Scientist: The target is a CSN8/PSMD8/EIF3K domain-containing protein from Bilateria, possibly just one domain of it, and the binder is a 72-residue minibinder.

Target sequence: MVINNNIEKLAEDLEKQELEAPNGIPLPQIYAQLLAIYLYQNDLCNAKYLWKRIPVNVKSSNPELGNIWTVGQHMWKRDFPAIYKALNAVTWSDSVAEIMKILHGKAPCL

Starting design: DDDDDLEDLVRPVRRMIRKFPEHSGQIVKLLLRALENFFLDDDDDDDDESPEELRGFIRSFFEKIRRIYFAQ

The predicted pose of the binder on its target:
């Protein structure tokens, strides 16, 4: 899959879907994909902004979001062993599995 | 773990408004929701920031956003 060539376009499409969603609350998979993409891009400010705008009830109903953010927290700390452990600890849903796989391959370069 | 919370918001908010100027109103609504969560919940290490300083910082940030994007 050549997701790397179009990751910025995918991010923009997902951002647009969020902005067009009722009350700015898209389907949770939109949040999960965006969060994963921002981590892949090492855009930790965007990742943190996204994490902070996700409603608390959505976070509590969708634990995968917290699992993705845990990876992001370890990236903020540059704790590479913890990044790999967190990436390997979870069987990612189909919506983010490919993104998390390419993030895993990129982690040494972060 | 956490940088200055409001400084972390300025760059991505500005970038998103630049990409989607037609959605600037919705982007500000998302910002307000993010600020509410910053105010209610620090995800990592306790900071000992004063509630007064935080409230003043948030007010200043809202004033900047209002002037730039919601001028009357």
């Amino acid at each position: 899959m050549v997701i790397n060539n179009n990751i910025e376009k995918l991010a923009e499409d997902l951002e647009k879907q969020e902005l067009e969603a009722p009350n700015g609350i898209p389907l949770p998979q939109i949040y999960a994909q965006l969060l994963a993409i921002y981590l892949y891009q090492n855009d930790l400010c965007n990742a943190k902004y996204l994490w902070k705008r996700i409603p608390v009830n959505v976070k509590s109903s969708n634990p995968e979001l917290g699992n993705i953010w845990t990876v992001g927290q370890h990236m903020w700390k540059r704790d590479f062993p913890a990044i790999y452990k967190a990436l390997n600890a979870v069987t990612w849903s189909d919506s983010v599995a490919e993104i998390m796989k390419i993030l895993h391959g990129k982690a040494p370069c972060l | 773990d956490d940088d200055d919370d409001l400084e972390d918001l300025v760059r991505p908010v500005r970038r998103m408004i630049r990409k989607f100027p037609e959605h600037s109103g919705q982007i500000v609504k998302l910002l307000l929701r993010a600020l509410e969560n910053f105010f209610l919940d620090d995800d990592d290490d306790d900071d000992d920031e004063s509630p007064e300083e935080l409230r003043g910082f948030i007010r200043s940030f809202f004033e900047k956003i209002r002037r730039i994007y919601f001028a009357q």

Where does the binder sit?

Colleague: Its two helices cover a site that includes the target's helical stretches from E12 to E20 and from C45 to R53, plus nearby loops. The target's L19 and Y49 offer nonpolar surface among many charged side chains. All structures and outcomes here come from computer prediction, with nothing measured experimentally.

Scientist: What does D to E at position 41, in the binder's second helix, do?

Colleague: Predicted affinity is about the same. D41 only grazes the target's K52, and the longer E41 only grazes its V56 and K59, so one marginal contact gives way to another. The starting sequence remains our working design, the best so far.

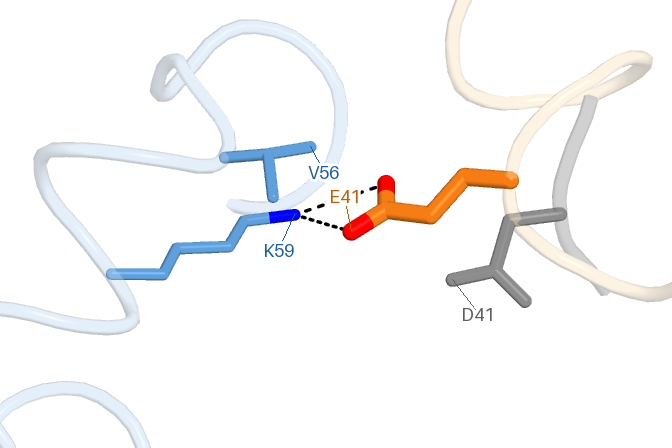
D to E at binder position 41 near target V56 and K59, with the old side chain gray, the new one orange and target residues blue. The close-ups each come from a single predicted structure, whose polar contacts are dashed; the description keeps to bonds found in a majority of the models.

Scientist: And D to E at position 3, in the first helix?

Colleague: There is no real change in predicted binding. Neither side chain makes a lasting contact with the target. The binder's P12 loses its contact with target N46, apparently at little cost.

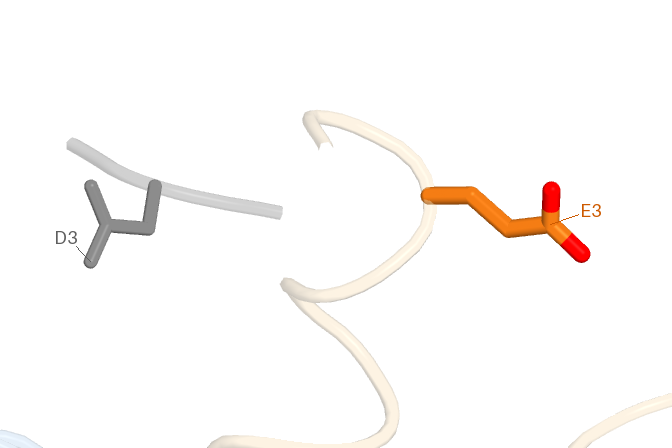
D to E at binder position 3, with the old binder laid onto the new pose and no target residue close enough to draw.

Scientist: What about M to V at position 16, also in the first helix?

Colleague: That variant is predicted to bind far more weakly. M16 rests against the target's E15 and L19, whereas the valine variant has no reliable placement on the target. Valine is shorter and less suited to a helix, so it may fail to fill the space methionine reaches.

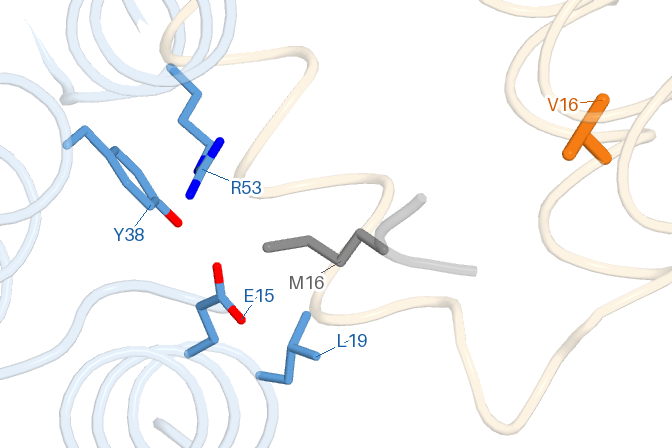
M to V at binder position 16, laid onto the earlier pose, with target E15, L19, Y38 and R53.

Scientist: Suppose the second helix takes Q to R at position 26 and I to K at position 27?

Colleague: The result is a large predicted loss. Both original residues lie against the target's L19, and Q26 also hydrogen-bonds to its backbone. The variant cannot be placed with confidence. Crowding positive charges around a leucine is plausibly unfavorable, though I can't separate the two replacements.

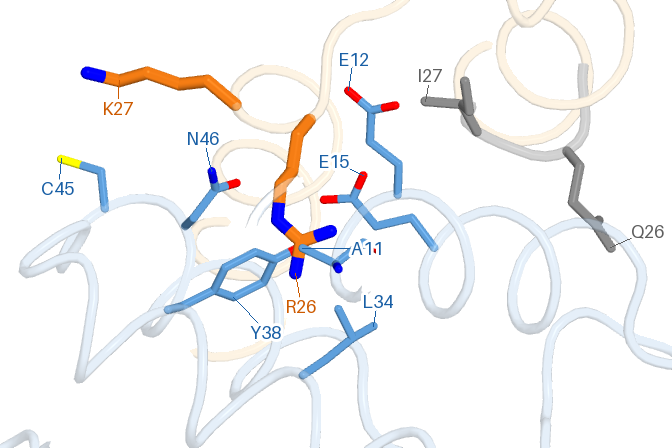
Q to R at binder position 26 and I to K at 27, laid onto the earlier pose, with target A11, E12, E15, L34, Y38, C45 and N46.

Scientist: How about P to I at position 12, in the first helix, with F to Y at position 38, in the second?

Colleague: Predicted affinity increases, and this becomes the working design. I12 keeps proline's contacts with the target's N46 and Y49 and adds C45. Binder Y38 still touches target K52 but lets go of K48. Elsewhere, the binder's D5 gains a backbone hydrogen bond with target Y49, while some contacts with L19 fade. Isoleucine offers more nonpolar surface and restores a backbone hydrogen-bond donor to the helix, which may help, but either replacement could be responsible.

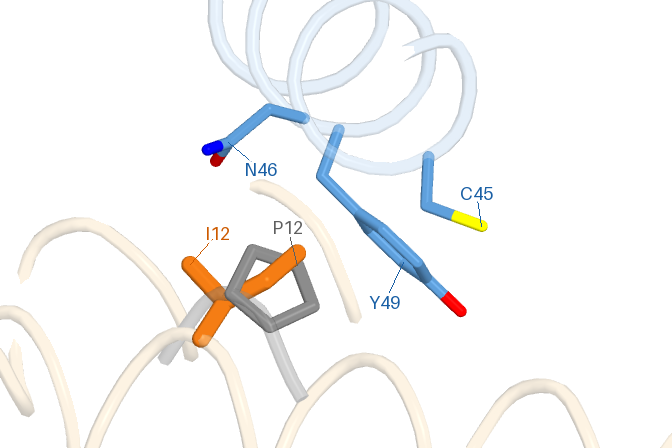
P to I at binder position 12, with target C45, N46 and Y49.

Scientist: What happens with D to N at position 41?

Colleague: Predicted binding holds steady. The light touch on target K52 becomes a light touch on V56, and the binder's D44 forms a salt bridge with K52. The charge at 41 seems dispensable, perhaps because an acidic neighbor can stand in.

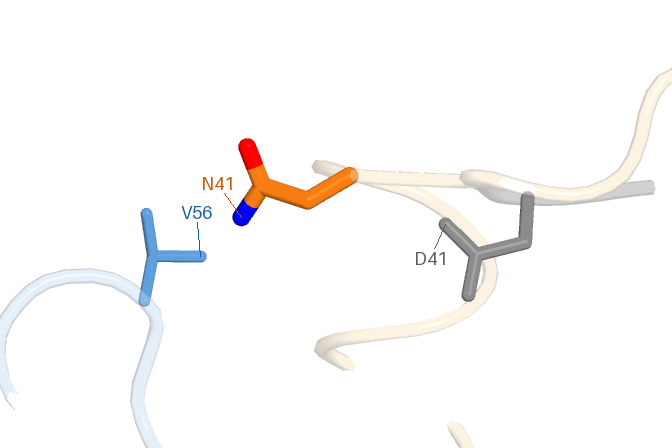
D to N at binder position 41, with the old binder laid onto the new pose and target V56 drawn.

Scientist: Take L to R at position 6, in the first helix, with I to L at position 27.

Colleague: The pair is predicted to bind much worse, and no dependable pose emerges. L6 has no stable target contact, while I27 sits against target L19. Leucine's different branching could spoil that fit, or arginine could disturb the binder's own fold. The contacts don't settle it.

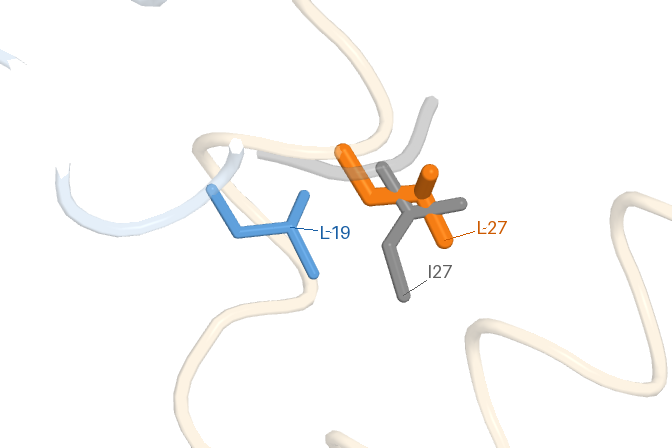
I to L at binder position 27, with target L19.

Scientist: And I to S at position 12?

Colleague: Predicted affinity decreases. Isoleucine covers the target's C45, N46 and Y49, but serine scarcely reaches N46. The binder's D5 also loses its salt bridge to target K48 and its hydrogen bond with Y49, and gains elsewhere don't compensate. This single replacement suggests that position 12 benefits from nonpolar bulk.

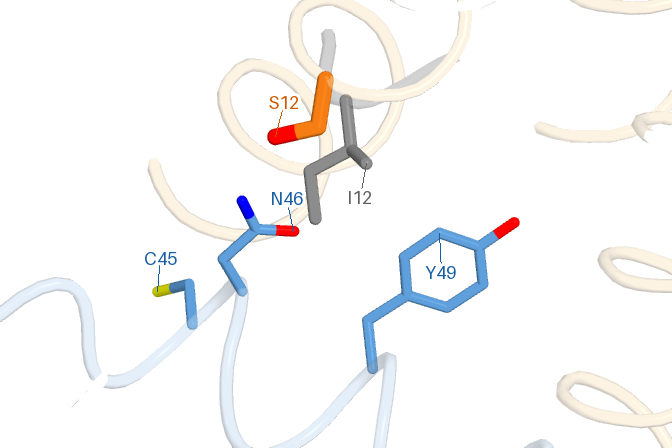
I to S at binder position 12, with target C45, N46 and Y49.

Scientist: What of D to Y at position 8, in the first helix, plus L to A at position 31, in the second?

Colleague: Predicted affinity hardly moves. Y8 touches target C45 just as aspartate does, and A31 gives up leucine's faint contacts with target Y49 and R53. The binder's I12 loses C45 and Y49, while its Q26 regains the hydrogen bond to target L19. Gains and losses may cancel, and the working design stays.

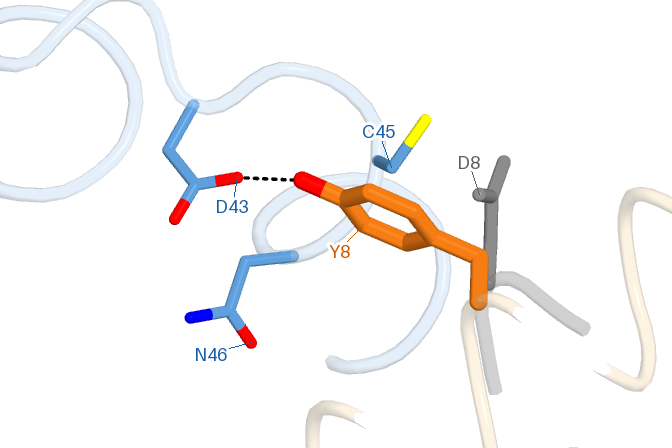
D to Y at binder position 8, with target D43, C45 and N46.

Scientist: Does D to E at position 5, in the first helix, matter?

Colleague: It is predicted to bind about as well. E5 preserves the salt bridge with target K48 and the backbone hydrogen bond with Y49, and adds another hydrogen bond to Y49. An extra polar contact may be worth little where water competes for it.

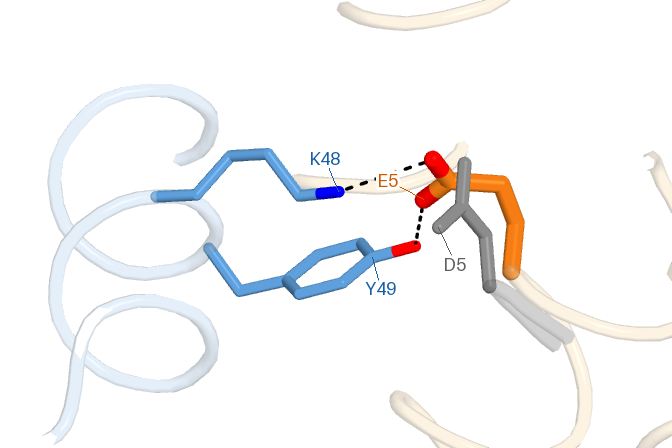
D to E at binder position 5, with target K48 and Y49.

Scientist: How do L to P at position 30 and D to L at position 41 fare?

Colleague: They bring a large predicted loss, with no trustworthy pose. L30, in the second helix, nestles against the target's E18 and G24, whereas D41 just brushes K52. Proline could both disrupt the helix and remove that packing. Since 41 has tolerated other replacements, proline is the likelier cause, though it isn't isolated.

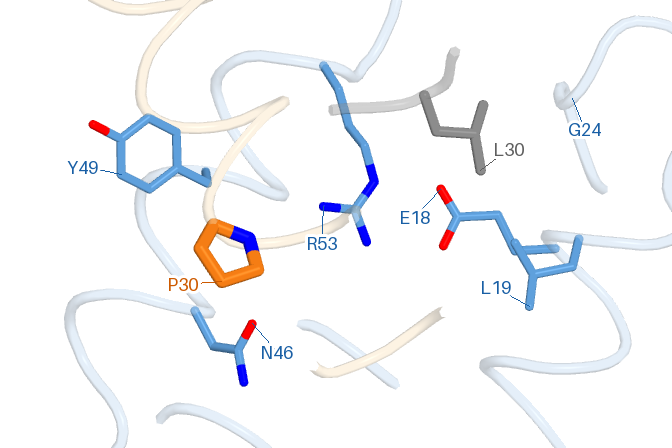
L to P at binder position 30, laid onto the earlier pose, with target E18, L19, G24, N46, Y49 and R53.

Scientist: And D to I at position 41?

Colleague: The predicted affinity is essentially unchanged. Isoleucine trades a glancing contact with target K52 for one with V56. Acidic, neutral polar and nonpolar side chains all behave alike here, as suits a position at the rim of the interface.

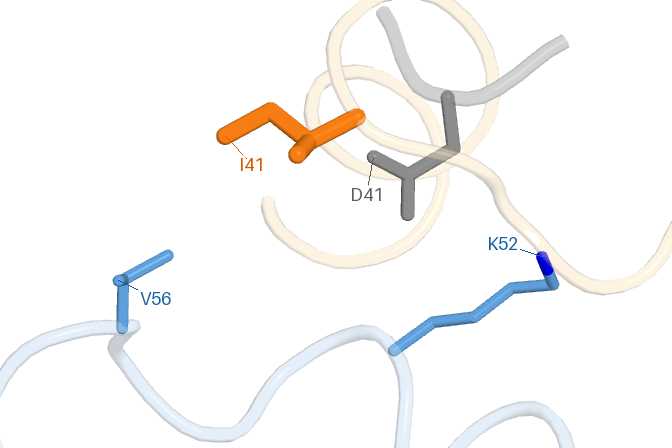
D to I at binder position 41, with target K52 and V56.

Scientist: What about D to M at position 5?

Colleague: This variant is predicted to bind much more tightly and becomes the working design. M5 gives up the salt bridge with target K48 and the backbone hydrogen bond, and lies against Y49 instead. The binder's D8 now touches Y49 too, and its M16 regains target L19. Glutamate added length without benefit, so the likely advantage is a flexible nonpolar chain covering the tyrosine ring.

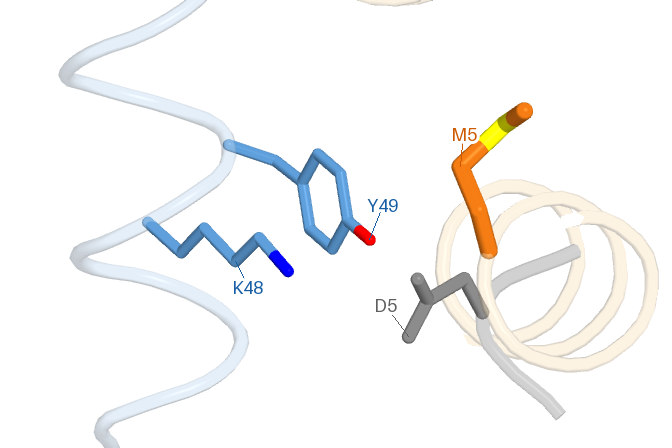
D to M at binder position 5, with target K48 and Y49.

Scientist: Consider V to L at position 28 with L to N at position 30, both in the second helix.

Colleague: Predicted affinity falls sharply. Position 28 has no lasting target contact either way. N30 leaves the target's E18 and G24 for R53, and the binder's M5 and D8 come off target Y49 as its L31 moves onto it. A small polar residue at 30 may let the interface shift, although L28 could contribute through the binder's fold.

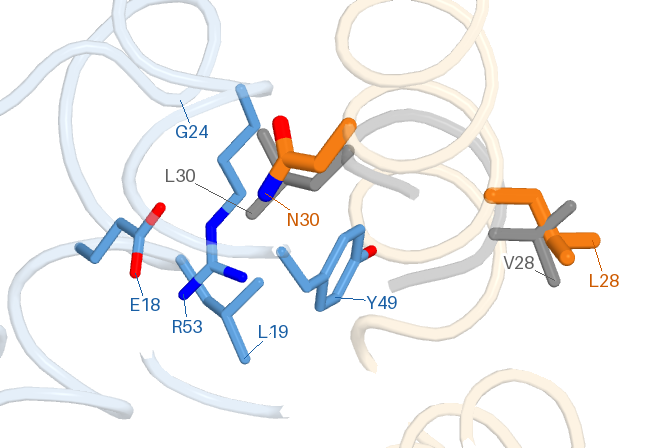
V to L at binder position 28 and L to N at 30, with target E18, L19, G24, Y49 and R53.

Scientist: And in the first helix, L to V at position 9 with M to R at position 16?

Colleague: That combination is predicted to bind worse. V9 still touches target Y49, though the binder's D8 no longer does. R16 exchanges methionine's packing on target E15 and L19 for a salt bridge with E18, but comes close to the target's positive R53. Repulsion and lost packing may outweigh the bridge, and the smaller V9 may share the blame.

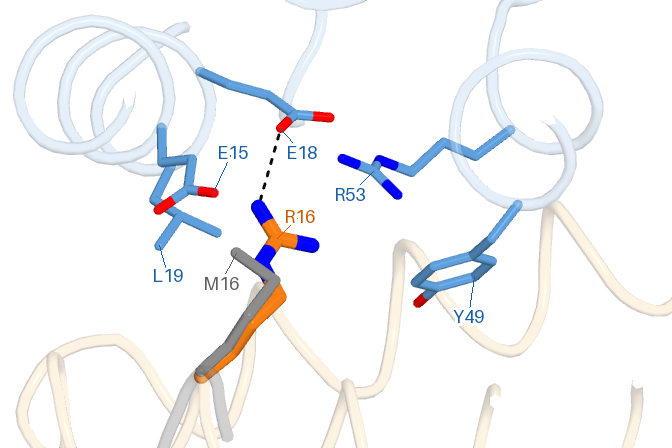
M to R at binder position 16, with target E15, E18, L19, Y49 and R53.

Scientist: What comes of L to Q at position 30 with R to Y at position 33, in the second helix?

Colleague: The variant is predicted to bind far more weakly, and in a different pose. Q30 loses target E18, touches L19 and G24, and hydrogen-bonds to the G24 backbone. R33 hydrogen-bonds to the backbone of target N23, G24 and R53, whereas Y33 only leans on G24, I25 and P55. Tyrosine cannot reproduce arginine's spread of donors, which may unseat the helix, but the two replacements can't be judged separately.

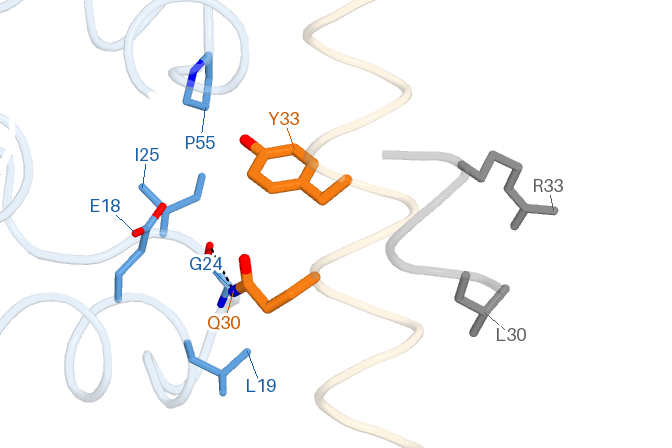
L to Q at binder position 30 and R to Y at 33, with the old binder laid onto the new pose and target E18, L19, G24, I25 and P55 drawn.

Scientist: Which design comes out best overall?

Colleague: The one carrying D to M at position 5, P to I at position 12 and F to Y at position 38. It is predicted to bind far better than the starting design, with a confidently modelled interface.

Final design: DDDDMLEDLVRIVRRMIRKFPEHSGQIVKLLLRALENYFLDDDDDDDDESPEELRGFIRSFFEKIRRIYFAQ

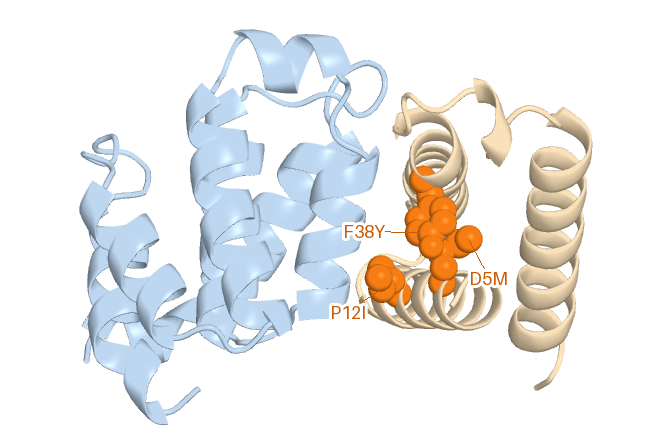
The whole final complex, with the target pale blue, the binder pale orange and side chains that differ from the start as orange spheres.

Scientist: So what does this target want from a binder?

Colleague: The predictions favor nonpolar cover on two patches. The binder's M5, L9, I12 and A34 surround target Y49, while its M16, F20 and I27 meet target L19, with L30 alongside on E18 and G24. Single replacements give the clearest support: methionine over an acid at 5, isoleucine over serine at 12, and methionine over valine at 16.

The favored design also keeps polar links, from binder R15 to target D43, binder K19 to target E15, and binder R33 and N37 to the target's backbone, though none is tested alone. Binder positions 3 and 41 tolerate their single replacements. Paired replacements argue, less firmly, against proline or polar residues at 30, losing arginine at 33, changing I27, and placing positive charge at 16 or 26, near the target's L19.